Biochemist: A tryptophan on a helix, beside an exposed strand edge, marks this site on quinol monooxygenase YgiN from Actinomycetes.

The target sequence is MRPVTVVLLLRARPGSEDRLRTALEGMIEPSLDEPGCLAYQPYVDPNRPDRMAVYEEWRDEEALREHWRTPYFRHVAAVLPGILAEPMVLRRLVPADEGG

The starting minibinder, 93 residues long, is SMTIEEQLKELAKDSYELLQKIFKDIKKNGGKIAEENKKKLLEIIKKLPDLGEPEIIMDGEDKLRLIFNTKEGKKELKFLSIKGAIFAEVIPL

Here is the predicted structure of the unmutated complex.
């Protein structure tokens, strides 16, 4: 079992900034209730309010894939094309020192 | 000047509407990218100076992989479609 840490970067279309924030904030409680979720925390850039980041930690790769299968994620994913100005970027974080 | 990773992210941004069309049409096109859309994708890629021509792989109907041989090594730009939402990920290979 190897934990997965990701940062998701999102950019709202002009005028959809509040829709993006609401969609991502609404995922906090259901995501944290998933057994495989170790962290789920959205951030807004105060100088660029159309941009959000989500910091996520998952117990392993399968936990992240299971997150993408949940009904609440699928609902949000279905509305995101009307909200986002570009593909959301998934960035996996690697350990700075693998051997420890 | 833009790093390789910044160029890959710019490519993802510049191709967003084309990617939406590709994934929407892929189910109707037998799991294959139409040649005209592939050509449009390559035209966008050529505007970025350090990427070169990628290997283009459609993996199932929901995952499009672009594999570049760059000066920083092999890089993969992967697009995954879930219910119309598109994820972009840069993967060092």

How do they meet?

Structural biologist: All structures and binding effects here are computed and would need experimental confirmation. The binder's fourth strand pairs with the target backbone at Met88 and Leu90. Its third strand meets the target's helical Trp68 and Phe73, while its first helix covers the target loop around Pro87.

Biochemist: The first step puts glutamate in place of binder Lys83 and asparagine in place of Phe87. The loop lysine grazes target Arg74, Ala77 and Ala78; the fourth-strand phenylalanine rests against target Leu8, Phe73, Met88 and Leu90. How does the variant compare?

Structural biologist: It is predicted to far outperform the start, and becomes the baseline for further changes. The pose shifts: Glu83 meets target Phe73 and forms a salt bridge with Arg74, while Asn87 keeps target Met88 and Leu90. Replacing a like charge with an opposite one probably helps, though the two changes are not separated.

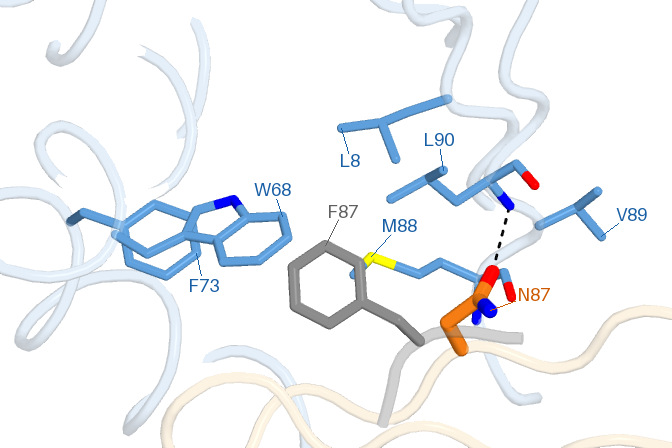
Asparagine in place of binder Phe87 near target Met88 and Leu90, with the old side chain gray, the new one orange and target residues blue. The close-ups each come from a single predicted structure, whose polar contacts are dashed; only those that persist from model to model count as bonds in the text.

Biochemist: Next is tyrosine in place of both binder Ile82, which contacts target Trp68 and Phe73, and Glu89, now just brushing target Leu90 and Arg91. Where does that rank?

Structural biologist: Far below the baseline in predicted binding. No reliable pose emerges, so contacts cannot explain the loss.

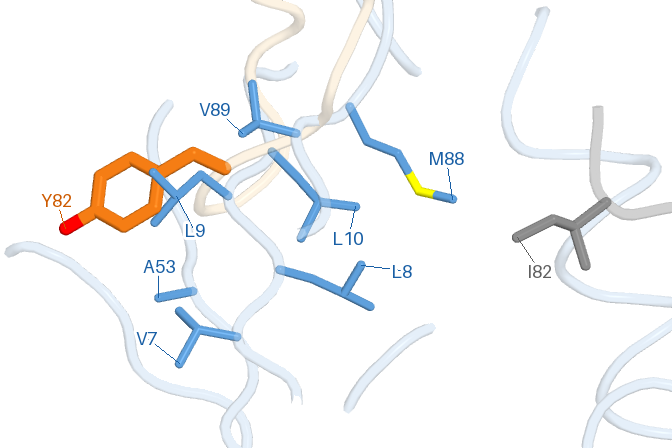
Tyrosine in place of binder Ile82, overlaid on the earlier pose, with target Leu8, Met88 and Val89.

Biochemist: Would valine in place of that same Ile82 bind less well?

Structural biologist: No, it is expected to bind better, and is kept. Val82 touches target Phe73 and Arg74, binder Leu80 reaches target Trp68, and binder Glu5 pairs with target Arg91. Some contacts disappear, but the smaller side chain may let this binder settle more favorably.

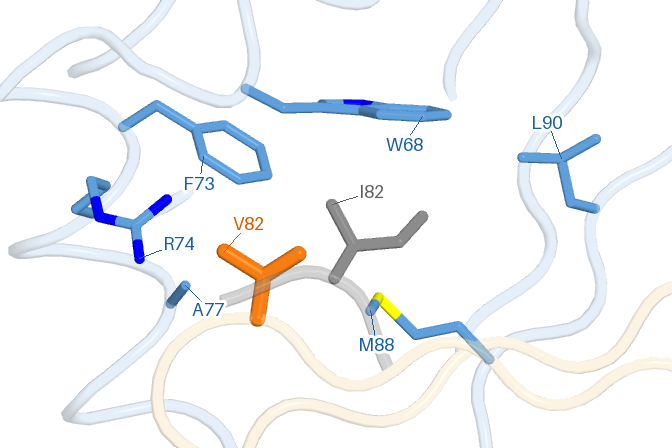
Valine in place of binder Ile82, near target Trp68, Phe73 and Arg74.

Biochemist: Take tryptophan in place of that Val82, with glutamine in place of Glu83, which bridges to target Arg74 and touches Ala77 and Ala78. Does that strengthen or weaken the complex?

Structural biologist: It greatly weakens the modelled complex, leaving no dependable pose. Lost charge and added bulk are both plausible causes.

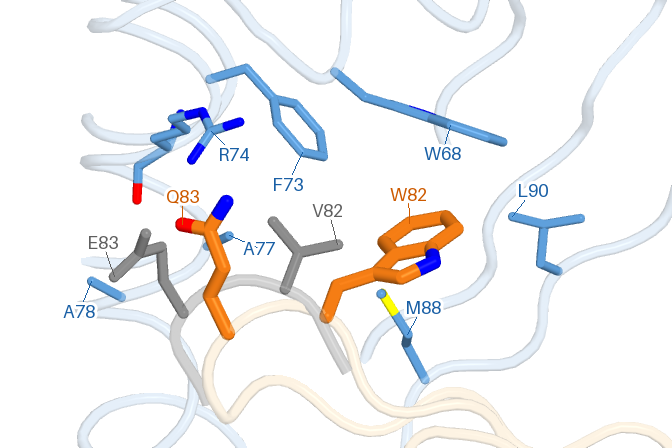
Tryptophan in place of binder Val82 and glutamine in place of Glu83, with target Phe73 and Arg74.

Biochemist: Is lysine in place of the same Glu83, with asparagine in place of binder Ala85, an improvement or a regression? That alanine lies against target Ala77 and Leu80.

Structural biologist: A large predicted regression, without a trustworthy pose. Target Arg74 may repel the lysine, and asparagine may suit the alanine's nonpolar surroundings poorly.

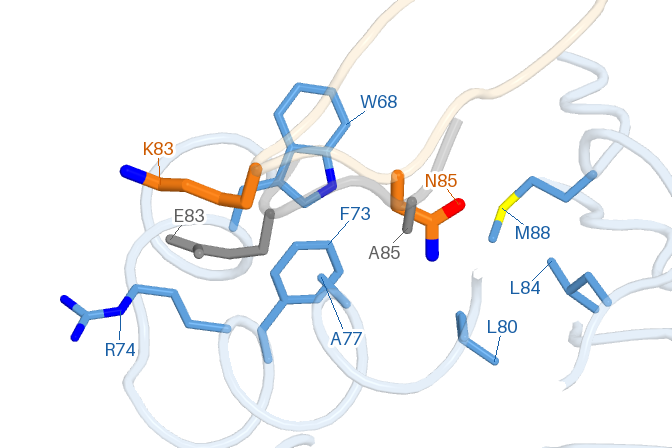
Lysine in place of binder Glu83 and asparagine in place of Ala85, with target Arg74, Ala77 and Leu80.

Biochemist: What is the impact of phenylalanine in place of both binder Val82, beside target Phe73 and Arg74, and Asn87, beside target Met88?

Structural biologist: Most likely negligible for predicted binding, so the baseline stays. The pose shifts, neither ring holds a steady contact, and the bridge to target Arg91 goes. The contacts do not explain the tie.

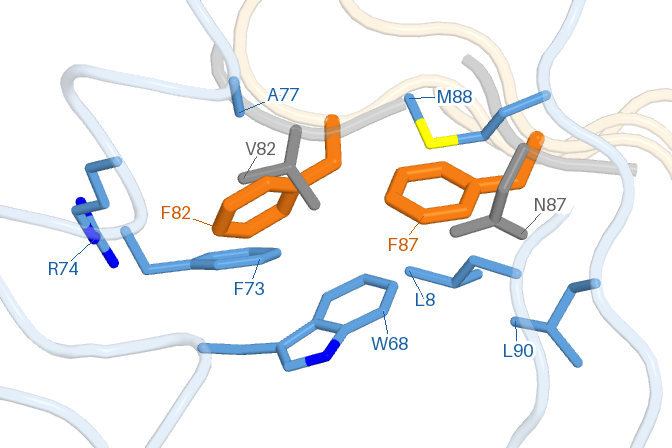
Phenylalanine in place of binder Val82 and Asn87, with target Trp68, Phe73 and Met88.

Biochemist: How does phenylalanine in place of that Asn87 compare on its own?

Structural biologist: Its predicted affinity falls short of the baseline. The binder docks differently, setting the ring on another target patch that includes Leu9, Tyr43, Val44 and Met52. The ring may fit the baseline's arrangement poorly, though why the previous pair fares better is unclear.

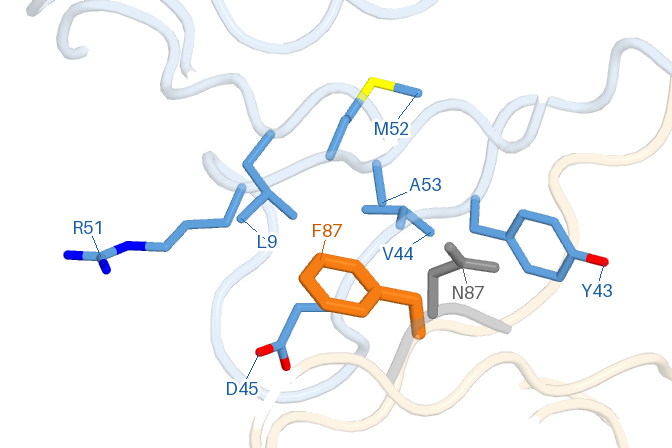
Phenylalanine in place of binder Asn87 near target Tyr43 and Met52, with the old binder overlaid on the new pose.

Biochemist: Now combine phenylalanine in place of Asn87 with tyrosine in place of binder Ala88, whose backbone hydrogen-bonds to target Met88 and Leu90. Where does that rank?

Structural biologist: Far below the baseline, by prediction. Phe87 again occupies the other patch, while Tyr88 bonds to the backbone of target Val44 and touches Pro46. That pairing seems a poor substitute for the original.

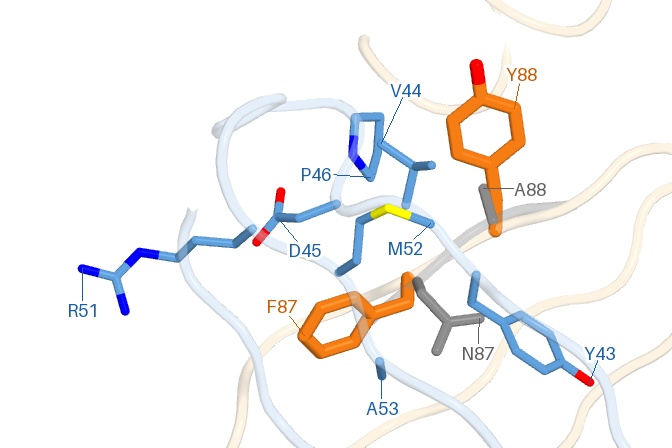
Phenylalanine in place of binder Asn87 and tyrosine in place of Ala88 near target Val44 and Pro46, with the old binder overlaid on the new pose.

Biochemist: Would leucine alone in place of that strand-pairing Ala88 bind less well?

Structural biologist: Yes, far less well in the prediction, with no convincing pose. Leucine can make the same backbone bonds, so I suspect its side chain lacks room.

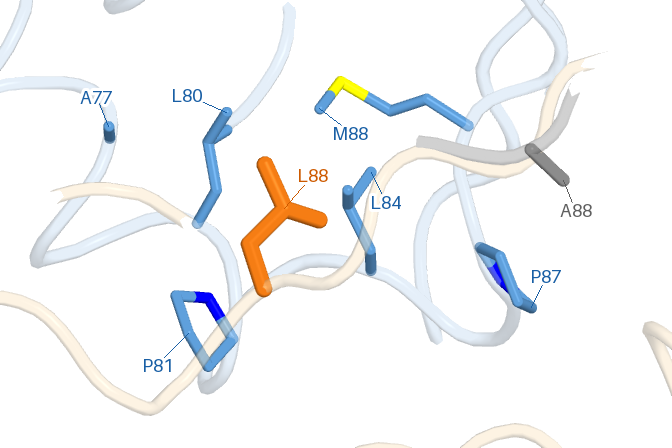
Leucine in place of binder Ala88, overlaid on the earlier pose, with target Pro87 and Met88.

Biochemist: Does glutamine alone in place of binder Glu83, the partner of target Arg74, strengthen or weaken the complex?

Structural biologist: It sharply weakens computed binding. Gln83 touches target Phe73 and Arg74 and hydrogen-bonds to the backbone of target Trp68, but the salt bridge is gone. Since the two side chains are similar in size, the charge probably matters most.

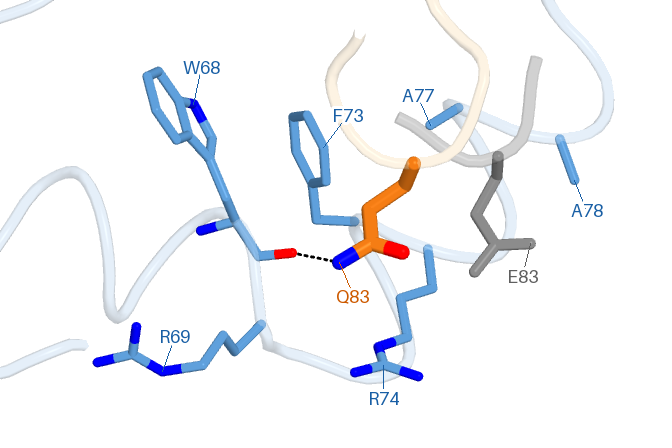
Glutamine in place of binder Glu83, near target Trp68, Phe73 and Arg74.

Biochemist: Consider glycine in place of binder Ala12, which skims target Pro87, and leucine in place of Asn87, against target Met88. Improvement or regression?

Structural biologist: A predicted improvement, and both changes carry forward. Gly12 remains marginal, while Leu87 reaches target Leu8, Met88 and Leu90. A nonpolar side chain on that hydrophobic patch is a plausible reason, although glycine could contribute.

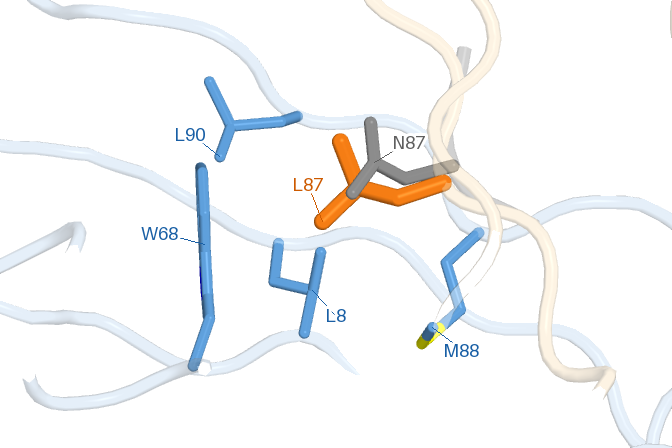
Leucine in place of binder Asn87, near target Leu8, Met88 and Leu90.

Biochemist: What is the impact of leucine in place of binder Lys9 and isoleucine in place of Val82? The helical lysine hardly reaches target Glu86; the valine now contacts target Phe73, Arg74 and Ala77.

Structural biologist: Most likely positive for predicted binding, and this becomes the baseline. Leu9 meets target Val89, and Ile82 adds target Trp68. Extra hydrophobic contact may help, but valine ranks higher in the earlier setting, so isoleucine cannot be credited alone.

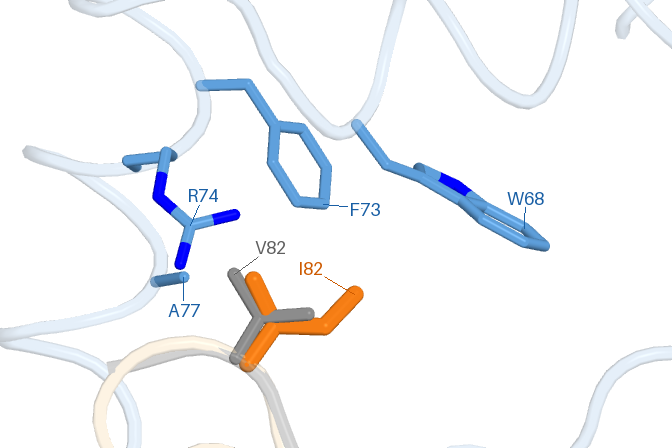
Isoleucine in place of binder Val82, near target Trp68, Phe73, Arg74 and Ala77.

Biochemist: How does serine in place of binder Lys13, which leans on target Glu86, compare?

Structural biologist: It closely matches the baseline's predicted affinity and is not kept. Serine retains the contact and adds a hydrogen bond, perhaps offsetting its shorter reach.

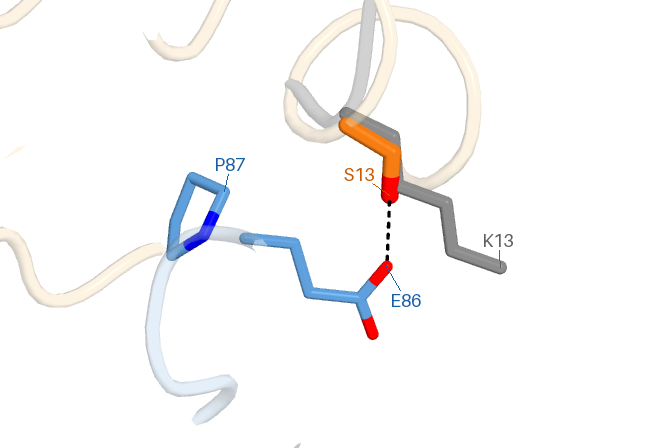
Serine in place of binder Lys13, near target Glu86 and Pro87.

Biochemist: Where would you rank leucine in place of binder Glu83 with isoleucine in place of Glu89? The glutamates bridge to target Arg74 and Arg92 respectively, and the second also touches target Leu90.

Structural biologist: Far below the baseline in computed binding, with no reliable pose. Neither replacement can form a salt bridge, which probably explains it, though the share due to Glu89 is unknown.

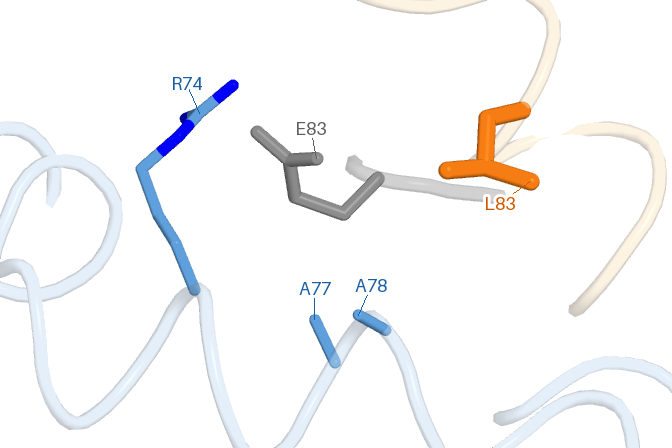
Leucine in place of binder Glu83, overlaid on the earlier pose, with target Arg74, Ala77 and Ala78.

Biochemist: Binder Glu5 pairs with target Arg91, and Lys13 touches target Glu86. Would aspartate in place of Glu5 and isoleucine in place of Lys13 bind less well?

Structural biologist: No, it is expected to bind about as well, and the baseline stands. Asp5 has no stable contact, while Ile13 still meets target Glu86. This salt bridge appears dispensable.

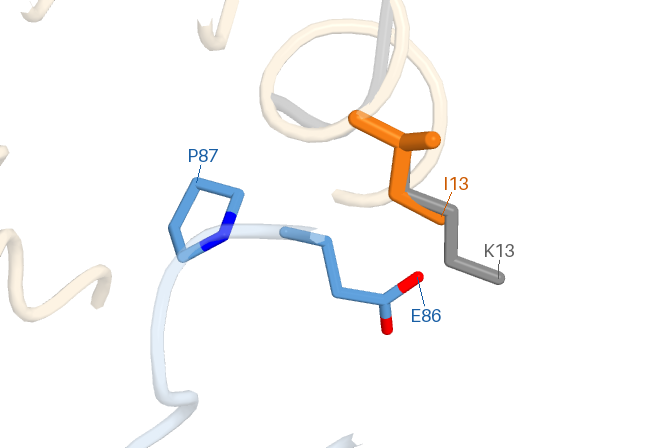
Isoleucine in place of binder Lys13, near target Glu86 and Pro87.

Biochemist: Take glycine in place of binder Leu9, on target Val89, and methionine in place of Leu87, now on target Trp68, Met88 and Leu90. Stronger or weaker?

Structural biologist: Neither, by prediction, so both leucines stay. Gly9 loses its contact and the bridge to target Arg91 goes, while Met87 adds target Leu8. These effects may cancel, or each may be small.

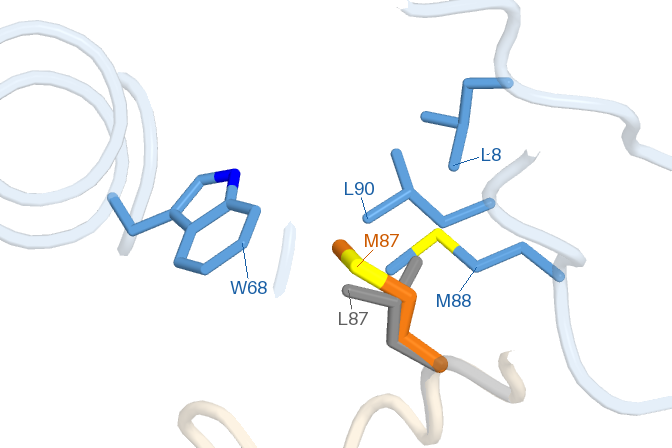
Methionine in place of binder Leu87, near target Leu8, Trp68, Met88 and Leu90.

Biochemist: Is histidine in place of binder Tyr16, with phenylalanine in place of Gly84, an improvement or a regression? The tyrosine covers target Ala85, Glu86 and Pro87; the glycine grazes target Pro81.

Structural biologist: Neither; predicted binding is on par, and the baseline holds. His16 touches target Leu84, Glu86 and Pro87 and hydrogen-bonds to the backbone of target Ala85. Phe84 hardly engages, and either ring at binder position 16 seems adequate.

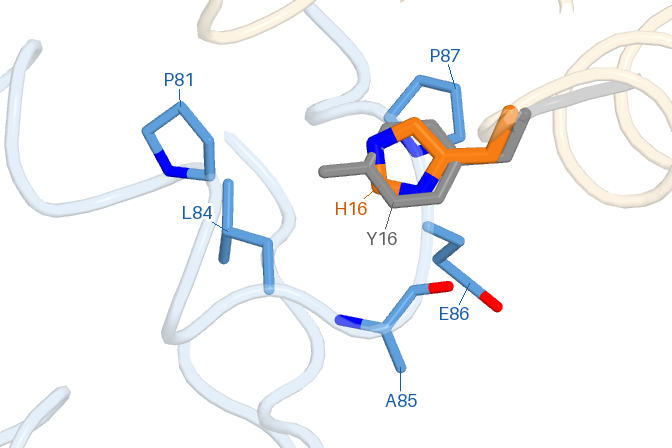
Histidine in place of binder Tyr16, near target Leu84, Ala85, Glu86 and Pro87.

Biochemist: Which design is best overall?

Structural biologist: The one with Leu9, Gly12, Glu83 and Leu87, and with Ile82 restored. It is predicted to bind far better than the start, with a confidently modelled interface.

Its sequence is SMTIEEQLLELGKDSYELLQKIFKDIKKNGGKIAEENKKKLLEIIKKLPDLGEPEIIMDGEDKLRLIFNTKEGKKELKFLSIEGAILAEVIPL

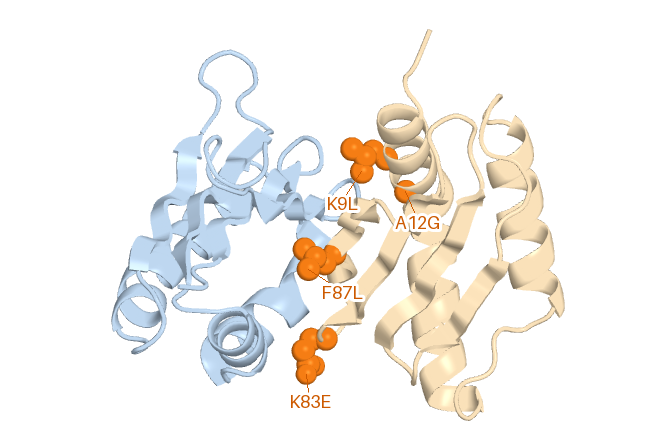
The final complex, with the target pale blue, the binder pale orange and side chains that differ from the start as orange spheres.

Biochemist: What does this target want from a binder?

Structural biologist: The predictions most clearly favor glutamate at binder position 83, facing target Arg74. They also favor backbone pairing from binder Ile86 and a small Ala88 to target Met88 and Leu90. Leucine, or perhaps methionine, suits binder position 87 on the hydrophobic patch, and valine or isoleucine suits position 82 against the target helix. The binder's first helix is more tolerant, notably at positions 5, 13 and 16. The predictions argue against removing the charge at 83 or enlarging 88, and aromatic rings at 82 or 87 at best break even.